# Mutating an antibody Fv against a bacterial arsenate reductase family protein

The target is a bacterial protein of the arsenate reductase family.

Target sequence: MDFYHYPKCGTCRKASRWLQEHSIEVKAIDIVQDPPSKNRLKDYHERSGRELKAFFNTSGQSYRQGGFKDKLATMSNAQMLEALANDGKLIKRPLLDTGERVFVGFREEDYEALR

Starting Fv, numbered sequentially along each chain: VH: EVQLVQSGAEVKKPGASVKVSCKASGYNITDYIMYWVRQAPGQGLEWIGEIFALYDYTNFNEKFKSRATLTVDTSTSTAYLELSSLRSEDTAVYYCARAPPPAYWGQGTLVTVSS VL: DIQMTQSPSSLSASVGDRVTITCKASQNISYSLAWFQQKPGKAPKGLIRSADILESGVPSRFSGSGSGTDFTLTISSLQPEDFATYYCQQFRSDSRTFGQGTKVEIK

Folding the sequences together gives this model.
């Protein structure tokens, strides 16, 4: 399972701790250094059951400086995928690709399915 | 196989500092939380704190927060606990443990604080 | 901090006895509890994770139960190697805490 995370991300640390507590091994991938490709993000969106705007890191500097608070309402899915693929800092973390489903952010109720 | 090998016993005077090492093998030391736990003679286990080097994160029992420092040297795969301003009540066996839960423990390091 | 209270503090038992040790949390910790065994002069050894999941290599006579605030470690038929001190530990909060321990002695 691929676990996209970012160092010094508190939510990522909590998710990683939860996975360790339940003996679930993952491959940790730095989302800034090795972001998922556009095609992988499209696949992730389809397997997440979430709207693509949920993939945006709204608390991050890239989100604020890029003006995405105002832009998202008028962006197409193709435009959103392109923006996310070009800046790993813009992508919400953690992302966990379980092989079947993709979890966006950390929700304990989502991760319980891995037990 | 996962192994945690600690430094040898130490004798210290009140007011001194001690630095206990914990060399990890069989895994990448940054990928797992490391607990530090102590046990005074005839007493129970007391959690001192933890380090999660992947996230540059440390957290401490409030009792030790002002006197304890946790570090990891990734090049030597070694974790360190430094405890300053030692008192006689700091006499204990000090353990490192790979957590959570702490399934793998070091052999312990006896620190004796006496005048 | 979440306080963990073990009962009893010590007990005496014979080989073959059923032994029950309890651990009570001062607030709800869900299933975020582990049990450990420690023999004199040795490091602790993990027994149970997540309240009821047996660690690898731990004999099946050990079992854990409970959730929320009340937890139990059971040894169904005490063996000579089980005379030790047992600790619970919560990992729900960032400030980890252990119970004070339960010493199991030969009668």
């Amino acid at each position: 399972m691929d676990f996209y995370h970012y160092p010094k991300c508190g939510t990522c640390r909590k998710a990683s701790r939860w996975l360790q507590e339940h003996s679930i091994e993952v491959k940790a991938i730095d989302i800034v250094q090795d972001p998922p490709s556009k095609n992988r993000l499209k696949d992730y969106h389809e397997r997440s059951g979430r709207e693509l705007k949920a993939f945006f890191n709204t608390s991050g500097q890239s989100y604020r400086q890029g003006g995405f608070k105002d832009k998202l309402a008028t962006m197409s899915n193709a435009q959103m995928l392109e923006a996310l693929a070009n800046d790993g800092k813009l992508i919400k973390r953690p992302l966990l690709d379980t092989g079947e489903r993709v979890f966006v952010g950390f929700r304990e109720e989502d991760y319980e399915a891995l037990r | 196989e996962v192994q945690l090998v600690q430094s040898g016993a130490e004798v210290k005077k009140p007011g001194a500092s001690v630095k206990v090492s914990c060399k990890a093998s069989g895994y990448n030391i940054t990928d797992y939380i490391m607990y530090w736990v102590r046990q005074a003679p005839g007493q129970g286990l007391e959690w001192i704190g933890e380090i999660f080097a992947l996230y540059d994160y440390t957290n401490f029992n409030e009792k030790f927060k002002s006197r304890a420092t946790l570090t990891v040297d990734t090049s030597t795969s070694t974790a360190y606990l430094e405890l300053s301003s030692l008192r006689s009540e700091d006499t204990a066996v000090y353990y490192c443990a790979r957590a959570p839960p702490p399934a793998y423990w070091g052999q312990g390091t006896l620190v004796t604080v006496s005048s | 901090d979440i306080q963990m209270t073990q009962s009893p503090s010590s007990l005496s038992a014979s080989v073959g006895d059923r032994v029950t040790i309890t651990c009570k949390a001062s607030q709800n910790i869900s299933y975020s509890l582990a049990w450990f065994q420690q023999k004199p002069g040795k490091a602790p050894k993990g027994l149970i994770r997540s309240a009821d999941i047996l660690e690898s290599g731990v004999p099946s006579r050990f079992s854990g139960s409970g959730s929320g605030t009340d937890f139990t470690l059971t040894i169904s038929s005490l063996q000579p190697e089980d005379f030790a001190t047992y600790y619970c530990q919560q990992f729900r909060s960032d400030s980890r805490t252990f119970g004070q321990g339960t010493k199991v002695e030969i009668k």

All structures and binding outcomes here are computational estimates, and none has been measured.

## Light-chain S30R

Light-chain S30R is predicted to improve binding over the starting Fv. The serine in CDR-L1 has no steady contact with the target, whereas arginine forms salt bridges with target E108 and E112. Its long, positive side chain appears well matched to these helical glutamates. This candidate becomes the current lead.

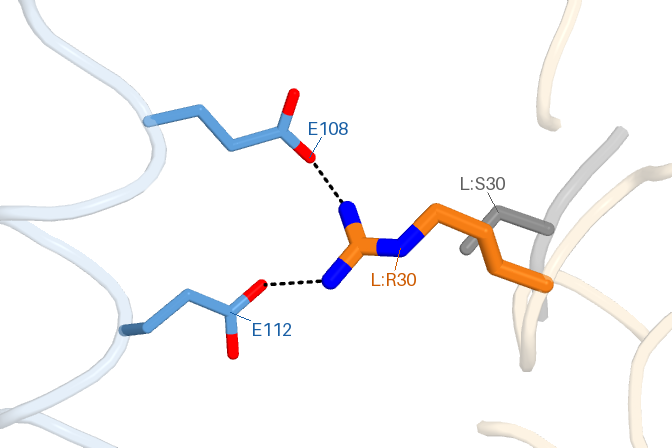
Light-chain S30R beside target E108 and E112, with the old side chain gray, the new one orange and target residues blue. The close-ups each come from a single predicted structure, whose polar contacts are dashed; the discussion ignores those that don't recur across predictions.

## Heavy-chain Y32D + I33N + P101R

Heavy-chain Y32D + I33N + P101R is expected to reduce affinity sharply, and the lead is kept. In the lead, these three residues rest against target Q20, R17 and E21, respectively, and I33 also hydrogen bonds to Q20 through its backbone. The candidate cannot be placed reliably on the target. Making several packing residues polar may disrupt the fit, but no mutation can be singled out.

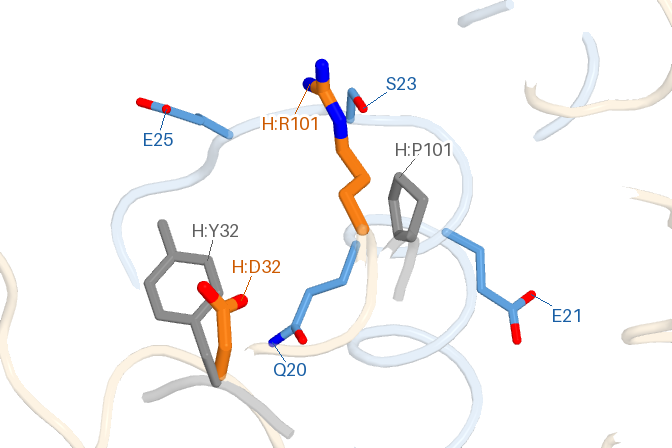
Heavy-chain P101R and Y32D, superimposed on the lead's pose, near target Q20, E21, S23 and E25.

## Heavy-chain L54Q + Y55F + light-chain S50E

With heavy-chain L54Q + Y55F + light-chain S50E, predicted binding is greatly reduced. In CDR-H2, L54 lies against target H5, while Y55 hydrogen bonds to H5 and contacts P7, C12, R13 and S16. Glutamine only grazes H5, and phenylalanine, lacking the hydroxyl, loses both H5 and P7. Light-chain E50 gains a salt bridge with target R115, apparently too little to offset these losses and others nearby. The candidate is dropped.

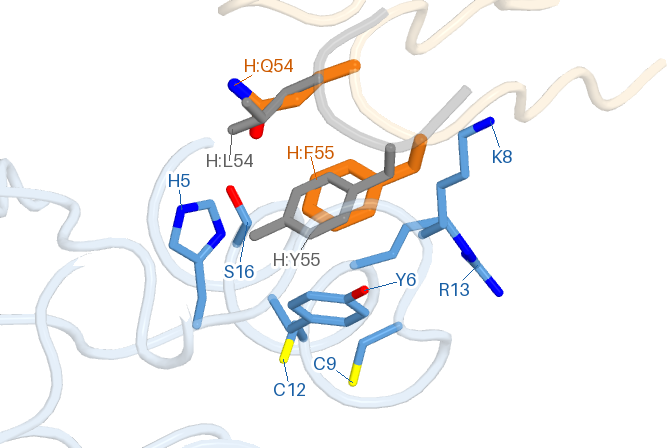
Heavy-chain Y55F and L54Q with target residues including H5, C12, R13 and S16.

## Light-chain S32Y

Light-chain S32Y is expected to enhance affinity. Serine makes no consistent contact here, but tyrosine reaches target W18 and H22, packing against both and hydrogen bonding to W18. A large ring with a polar tip probably suits these aromatic, polar neighbors. The mutation joins S30R in the current lead.

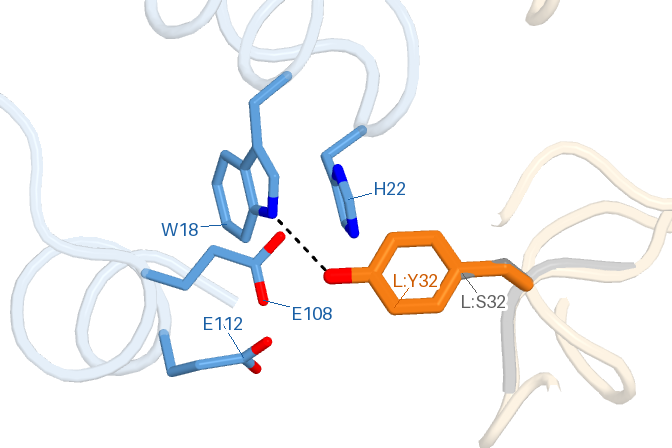
Light-chain S32Y among target W18, H22, E108 and E112.

## Heavy-chain Y32F + Y55H + light-chain Y31E

Heavy-chain Y32F + Y55H + light-chain Y31E is predicted to impair binding severely, so the lead stands. Heavy-chain F32 still lies against target Q20. Heavy-chain H55 hydrogen bonds to target S16 and the P7 backbone but loses H5. Light-chain E31 trades tyrosine's packing and its hydrogen bonds to target H22 and E112 for a salt bridge with R115. The new polar contacts seem a poor exchange, though the individual effects are unresolved.

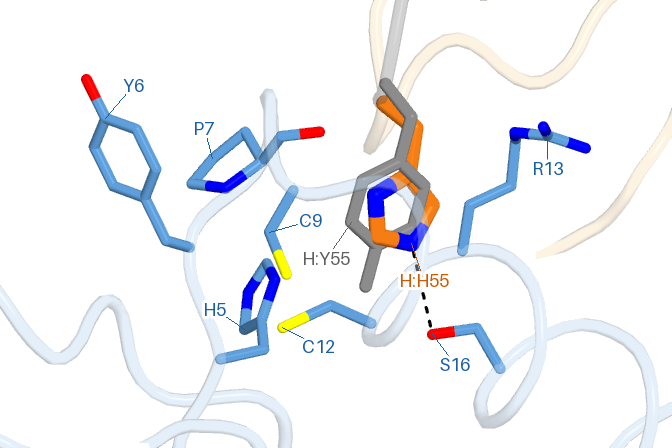
Heavy-chain Y55H near target H5, P7, C12, R13 and S16.

## Heavy-chain D31S + light-chain F91Y + R96L

Predicted binding is improved by heavy-chain D31S + light-chain F91Y + R96L. Heavy-chain S31 preserves the backbone hydrogen bond to target Q20, and light-chain Y91 preserves the packing on E21. In CDR-L3, R96 forms a salt bridge with target E21 but sits close to the like-charged R17. Leucine removes both interactions, and heavy-chain P100 now contacts R17.

Relief of charge repulsion is a plausible explanation, although the mutations are not tested separately. All three enter the current lead.

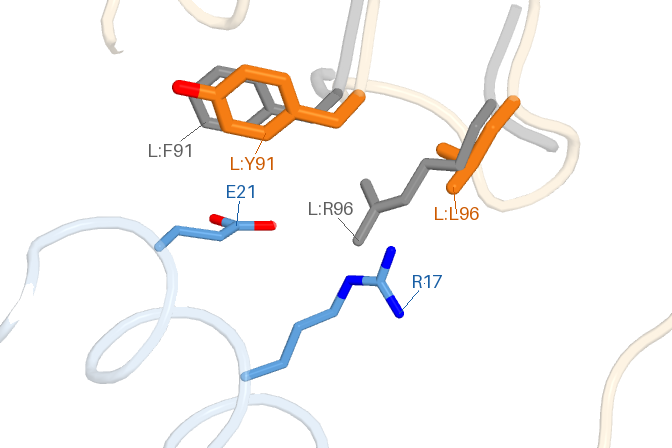
Light-chain R96L and F91Y beside target R17 and E21.

## Heavy-chain N28T

Heavy-chain N28T leaves predicted binding essentially unchanged. Neither asparagine nor threonine steadily engages the target from this CDR-H1 position. A salt bridge appears elsewhere, between light-chain D94 and target R17, without evident benefit. The lead retains N28.

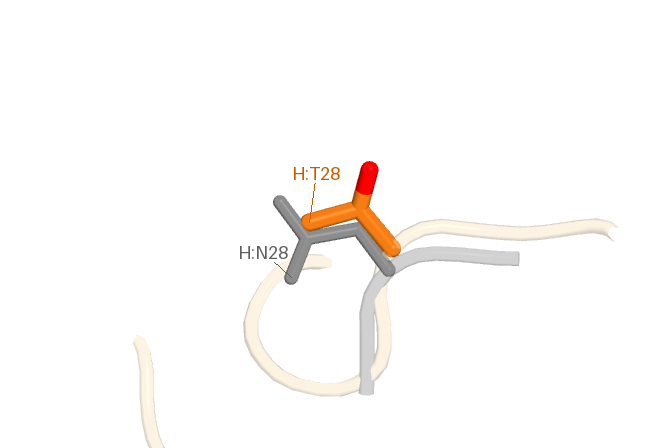
Heavy-chain N28T, with no target residue close enough to be drawn.

## Heavy-chain Y32F + Y55I + light-chain Y32H

A large reduction in affinity is expected for heavy-chain Y32F + Y55I + light-chain Y32H. Heavy-chain F32 maintains contact with target Q20. Heavy-chain I55 gains a backbone hydrogen bond with target K8 but gives up P7, S16 and the hydrogen bonds to H5 and C12. Light-chain H32 hydrogen bonds to target E21 and E108 while losing W18 and H22. Shortening either of the latter two tyrosines could contribute. The lead is unchanged.

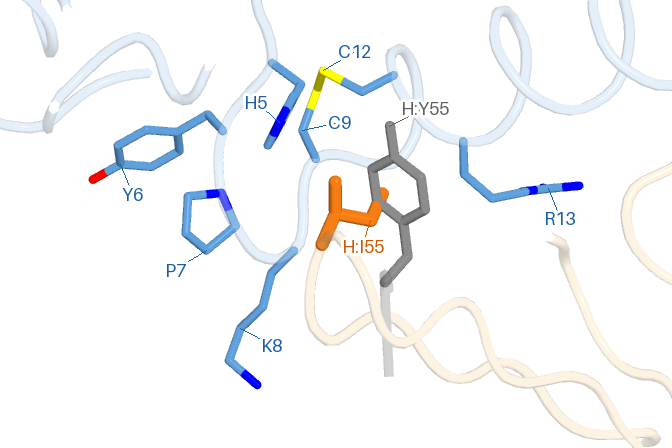
Heavy-chain Y55I with target residues including H5, P7, K8, C12 and R13.

## Heavy-chain E50A

Heavy-chain E50A is predicted to impair binding. This CDR-H2 glutamate forms a salt bridge with target R17, which the small, neutral alanine cannot replace. Light-chain Y91 and S93 pick up backbone hydrogen bonds to R17, but these appear not to substitute for an opposing charge. E50 stays.

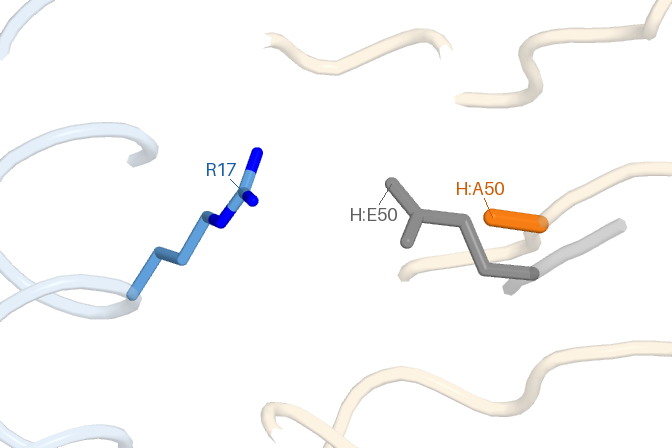
Heavy-chain E50A beside target R17.

## Heavy-chain I33M

For heavy-chain I33M, predicted binding is reduced. Methionine still packs against target R17, but the backbone hydrogen bond to Q20 disappears, as does the packing of light-chain Y32 on target H22. Branched isoleucine may hold CDR-H1 in place better than flexible methionine does. The lead keeps I33.

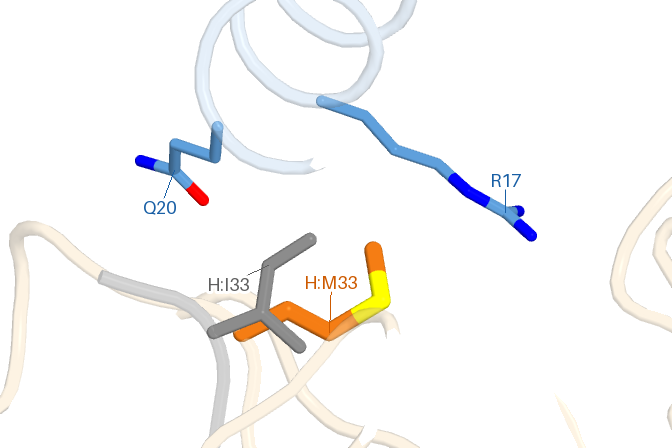
Heavy-chain I33M beside target R17 and Q20.

## Light-chain S50N

Predicted binding is about the same with light-chain S50N. Serine in CDR-L2 only brushes target E21 and H22, whereas asparagine hydrogen bonds to H22 and the E21 backbone. Light-chain R49 also gains hydrogen bonds, but light-chain Y32 loses its packing on H22. These effects may cancel, and the mutation is not adopted.

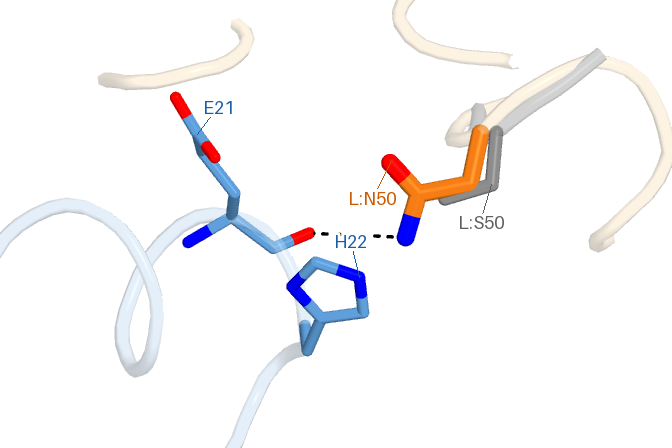
Light-chain S50N near target E21 and H22.

## Heavy-chain Y55D

Heavy-chain Y55D is expected to reduce affinity drastically. Aspartate forms a salt bridge with target R13 and a hydrogen bond to the K8 backbone, but abandons tyrosine's contacts with H5, P7, C12 and S16. As a single mutation, it isolates the importance of this position: a complementary charge apparently cannot replace a broad ring with a hydroxyl. Y55 remains in the lead.

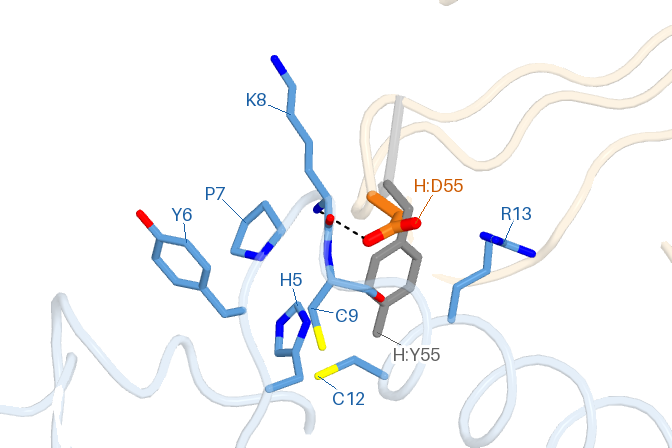
Heavy-chain Y55D near target H5, P7, K8, C12 and R13.

## Heavy-chain Y32M + Y55I + light-chain Y31R

Heavy-chain Y32M + Y55I + light-chain Y31R is predicted to impair binding greatly and is discarded. The tyrosines it removes contact, in order, target Q20, the patch around H5 and C12, and the group of H22, E112 and R115. No reliable binding pose emerges, so the new contacts are unknown. Loss of heavy-chain Y55 is a likely contributor.

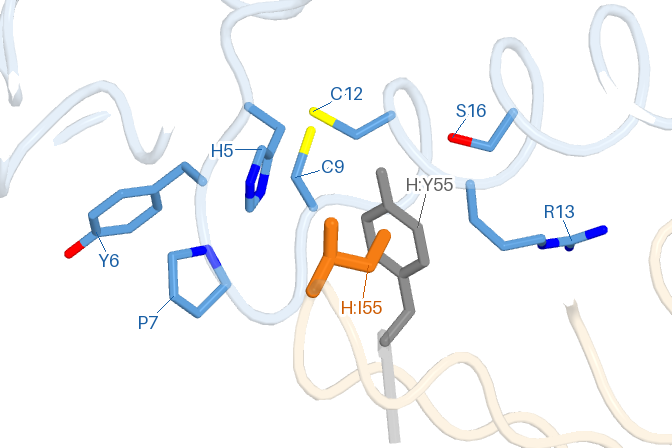
Heavy-chain Y55I with target residues including H5, P7, C12, R13 and S16.

## Heavy-chain Y32S

With heavy-chain Y32S, predicted binding is virtually unchanged. Tyrosine lies against target Q20, while the much smaller serine scarcely reaches it. This ring therefore seems to contribute little, and its loss alone is unlikely to explain the earlier combinations that alter it. Serine offers no gain, so the lead keeps tyrosine.

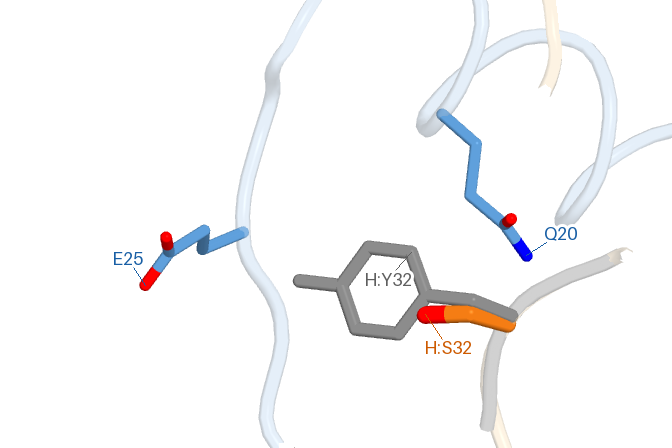
Heavy-chain Y32S near target Q20 and E25.

## Heavy-chain Y35G + Y55R + light-chain Y31F

Predicted binding is much reduced by heavy-chain Y35G + Y55R + light-chain Y31F, and the lead stands. Glycine removes the side chain that hydrogen bonds to target R17, and arginine puts a positive charge where tyrosine meets target R13. Phenylalanine lacks the hydroxyl of light-chain Y31, which in the lead hydrogen bonds to target H22 and E112. Any of these could matter, but the modelled complex is too uncertain to tell.

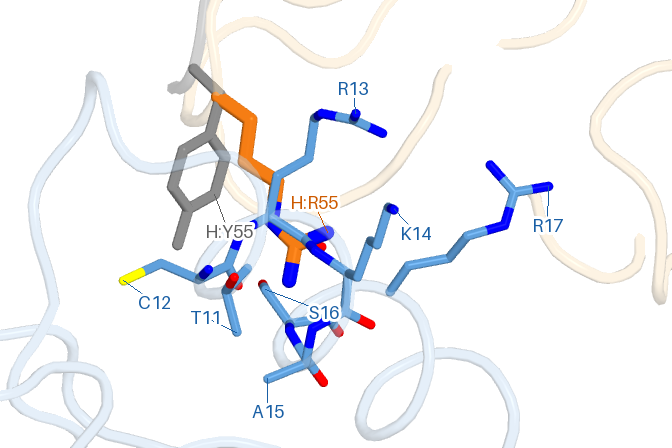
Heavy-chain Y55R, superimposed on the lead's pose, beside target T11 through R17.

## Heavy-chain F52L + Y55A + P101S

Heavy-chain F52L + Y55A + P101S is expected to reduce affinity substantially. L52 keeps contact with target R13 but loses S16, and A55 makes only glancing contact with P7 and K8. Position 101 touches the target lightly both before and after. Removing the two CDR-H2 rings probably leaves this surface poorly covered. The candidate is set aside.

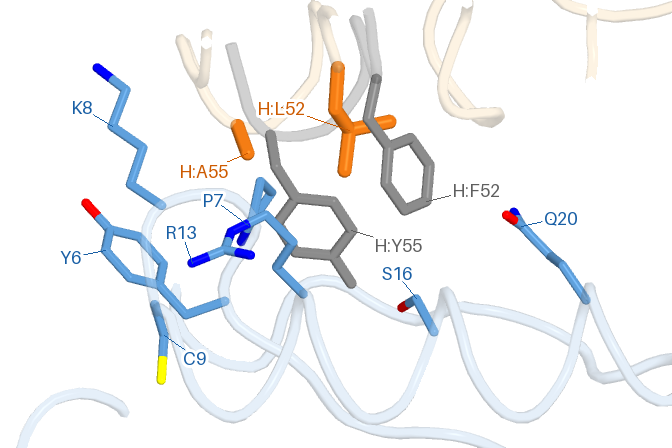
Heavy-chain Y55A and F52L near target P7, K8, R13 and S16.

## Heavy-chain Y55T + P100K + light-chain Y31D

For heavy-chain Y55T + P100K + light-chain Y31D, predicted binding is strongly reduced. Heavy-chain T55 reaches target P7 and R13 but not H5, C12 or S16. In CDR-H3, K100 keeps contact with target E21 without forming a salt bridge, and loses R17. Light-chain D31 pairs with target R115 but gives up H22 and E112. Lost packing may outweigh the new charge pair, and the lead is retained.

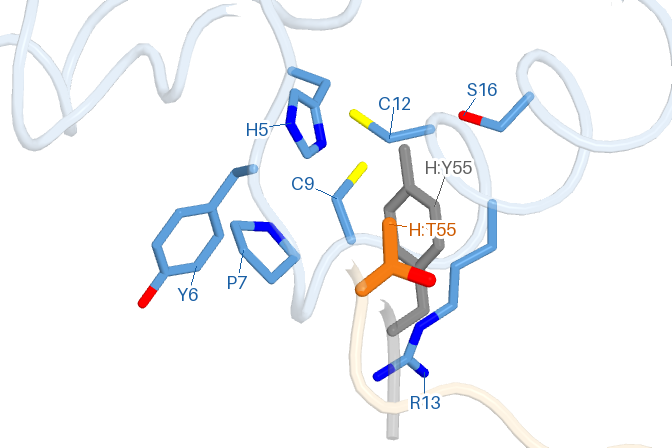
Heavy-chain Y55T near target H5, P7, C12, R13 and S16.

## Light-chain Y31H

Light-chain Y31H leaves predicted binding about level with the lead. Histidine preserves the hydrogen bond to target H22 and the packing on R115, though it loses E112. A smaller polar ring thus seems sufficient here. It brings no advantage and is not carried forward.

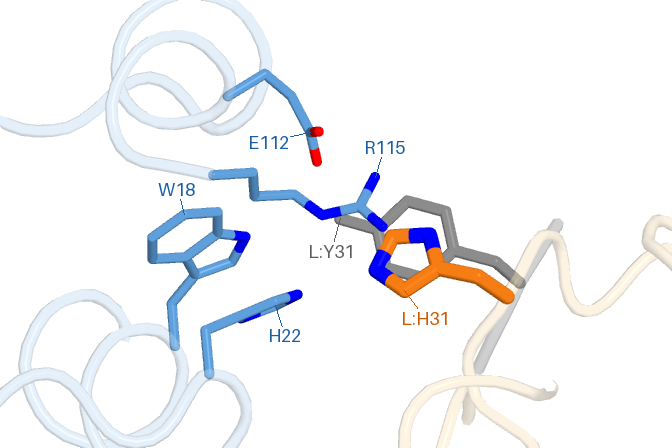
Light-chain Y31H among target W18, H22, E112 and R115.

## The resulting Fv

The best design carries heavy-chain D31S + light-chain S30R + S32Y + F91Y + R96L. Its interface is modelled with confidence, and it is predicted to bind far better than the starting Fv.

Final sequence: VH: EVQLVQSGAEVKKPGASVKVSCKASGYNITSYIMYWVRQAPGQGLEWIGEIFALYDYTNFNEKFKSRATLTVDTSTSTAYLELSSLRSEDTAVYYCARAPPPAYWGQGTLVTVSS VL: DIQMTQSPSSLSASVGDRVTITCKASQNIRYYLAWFQQKPGKAPKGLIRSADILESGVPSRFSGSGSGTDFTLTISSLQPEDFATYYCQQYRSDSLTFGQGTKVEIK

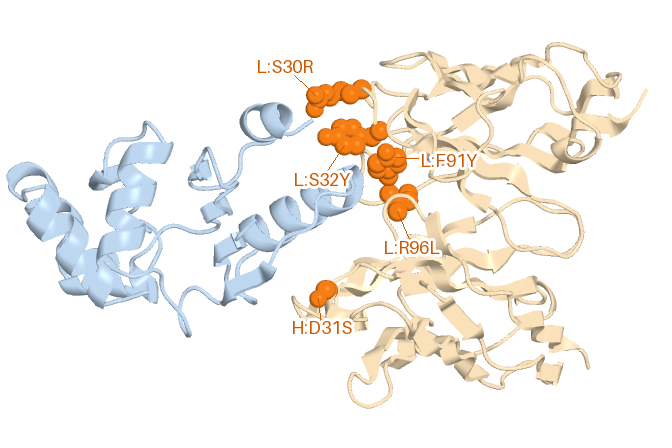
The whole final complex, with the target pale blue, the Fv pale orange and side chains that differ from the start shown as orange spheres.

## What this target wants from a binder

The predictions favor tyrosine at heavy-chain 55, spanning target H5, P7, C12, R13 and S16, with heavy-chain F52 and L54 packing alongside. Every candidate that replaces it fares far worse, though only aspartate is tested alone.

Around target R17, they favor a negative charge at heavy-chain 50 and branched isoleucine at heavy-chain 33. Neutral leucine at light-chain 96 also appears suitable, on the evidence of a combined mutation.

On the light chain, they favor arginine at 30 to pair with target E108 and E112, tyrosine at 32 to reach the region of W18 and H22, and a polar ring at 31. Heavy-chain 28 and 32 and light-chain 50 tolerate the single mutations tried.

The predictions argue against trading the heavy-chain Y55 ring for a salt bridge, removing the countercharge to target R17 and, more tentatively, crowding R17 with positive charge.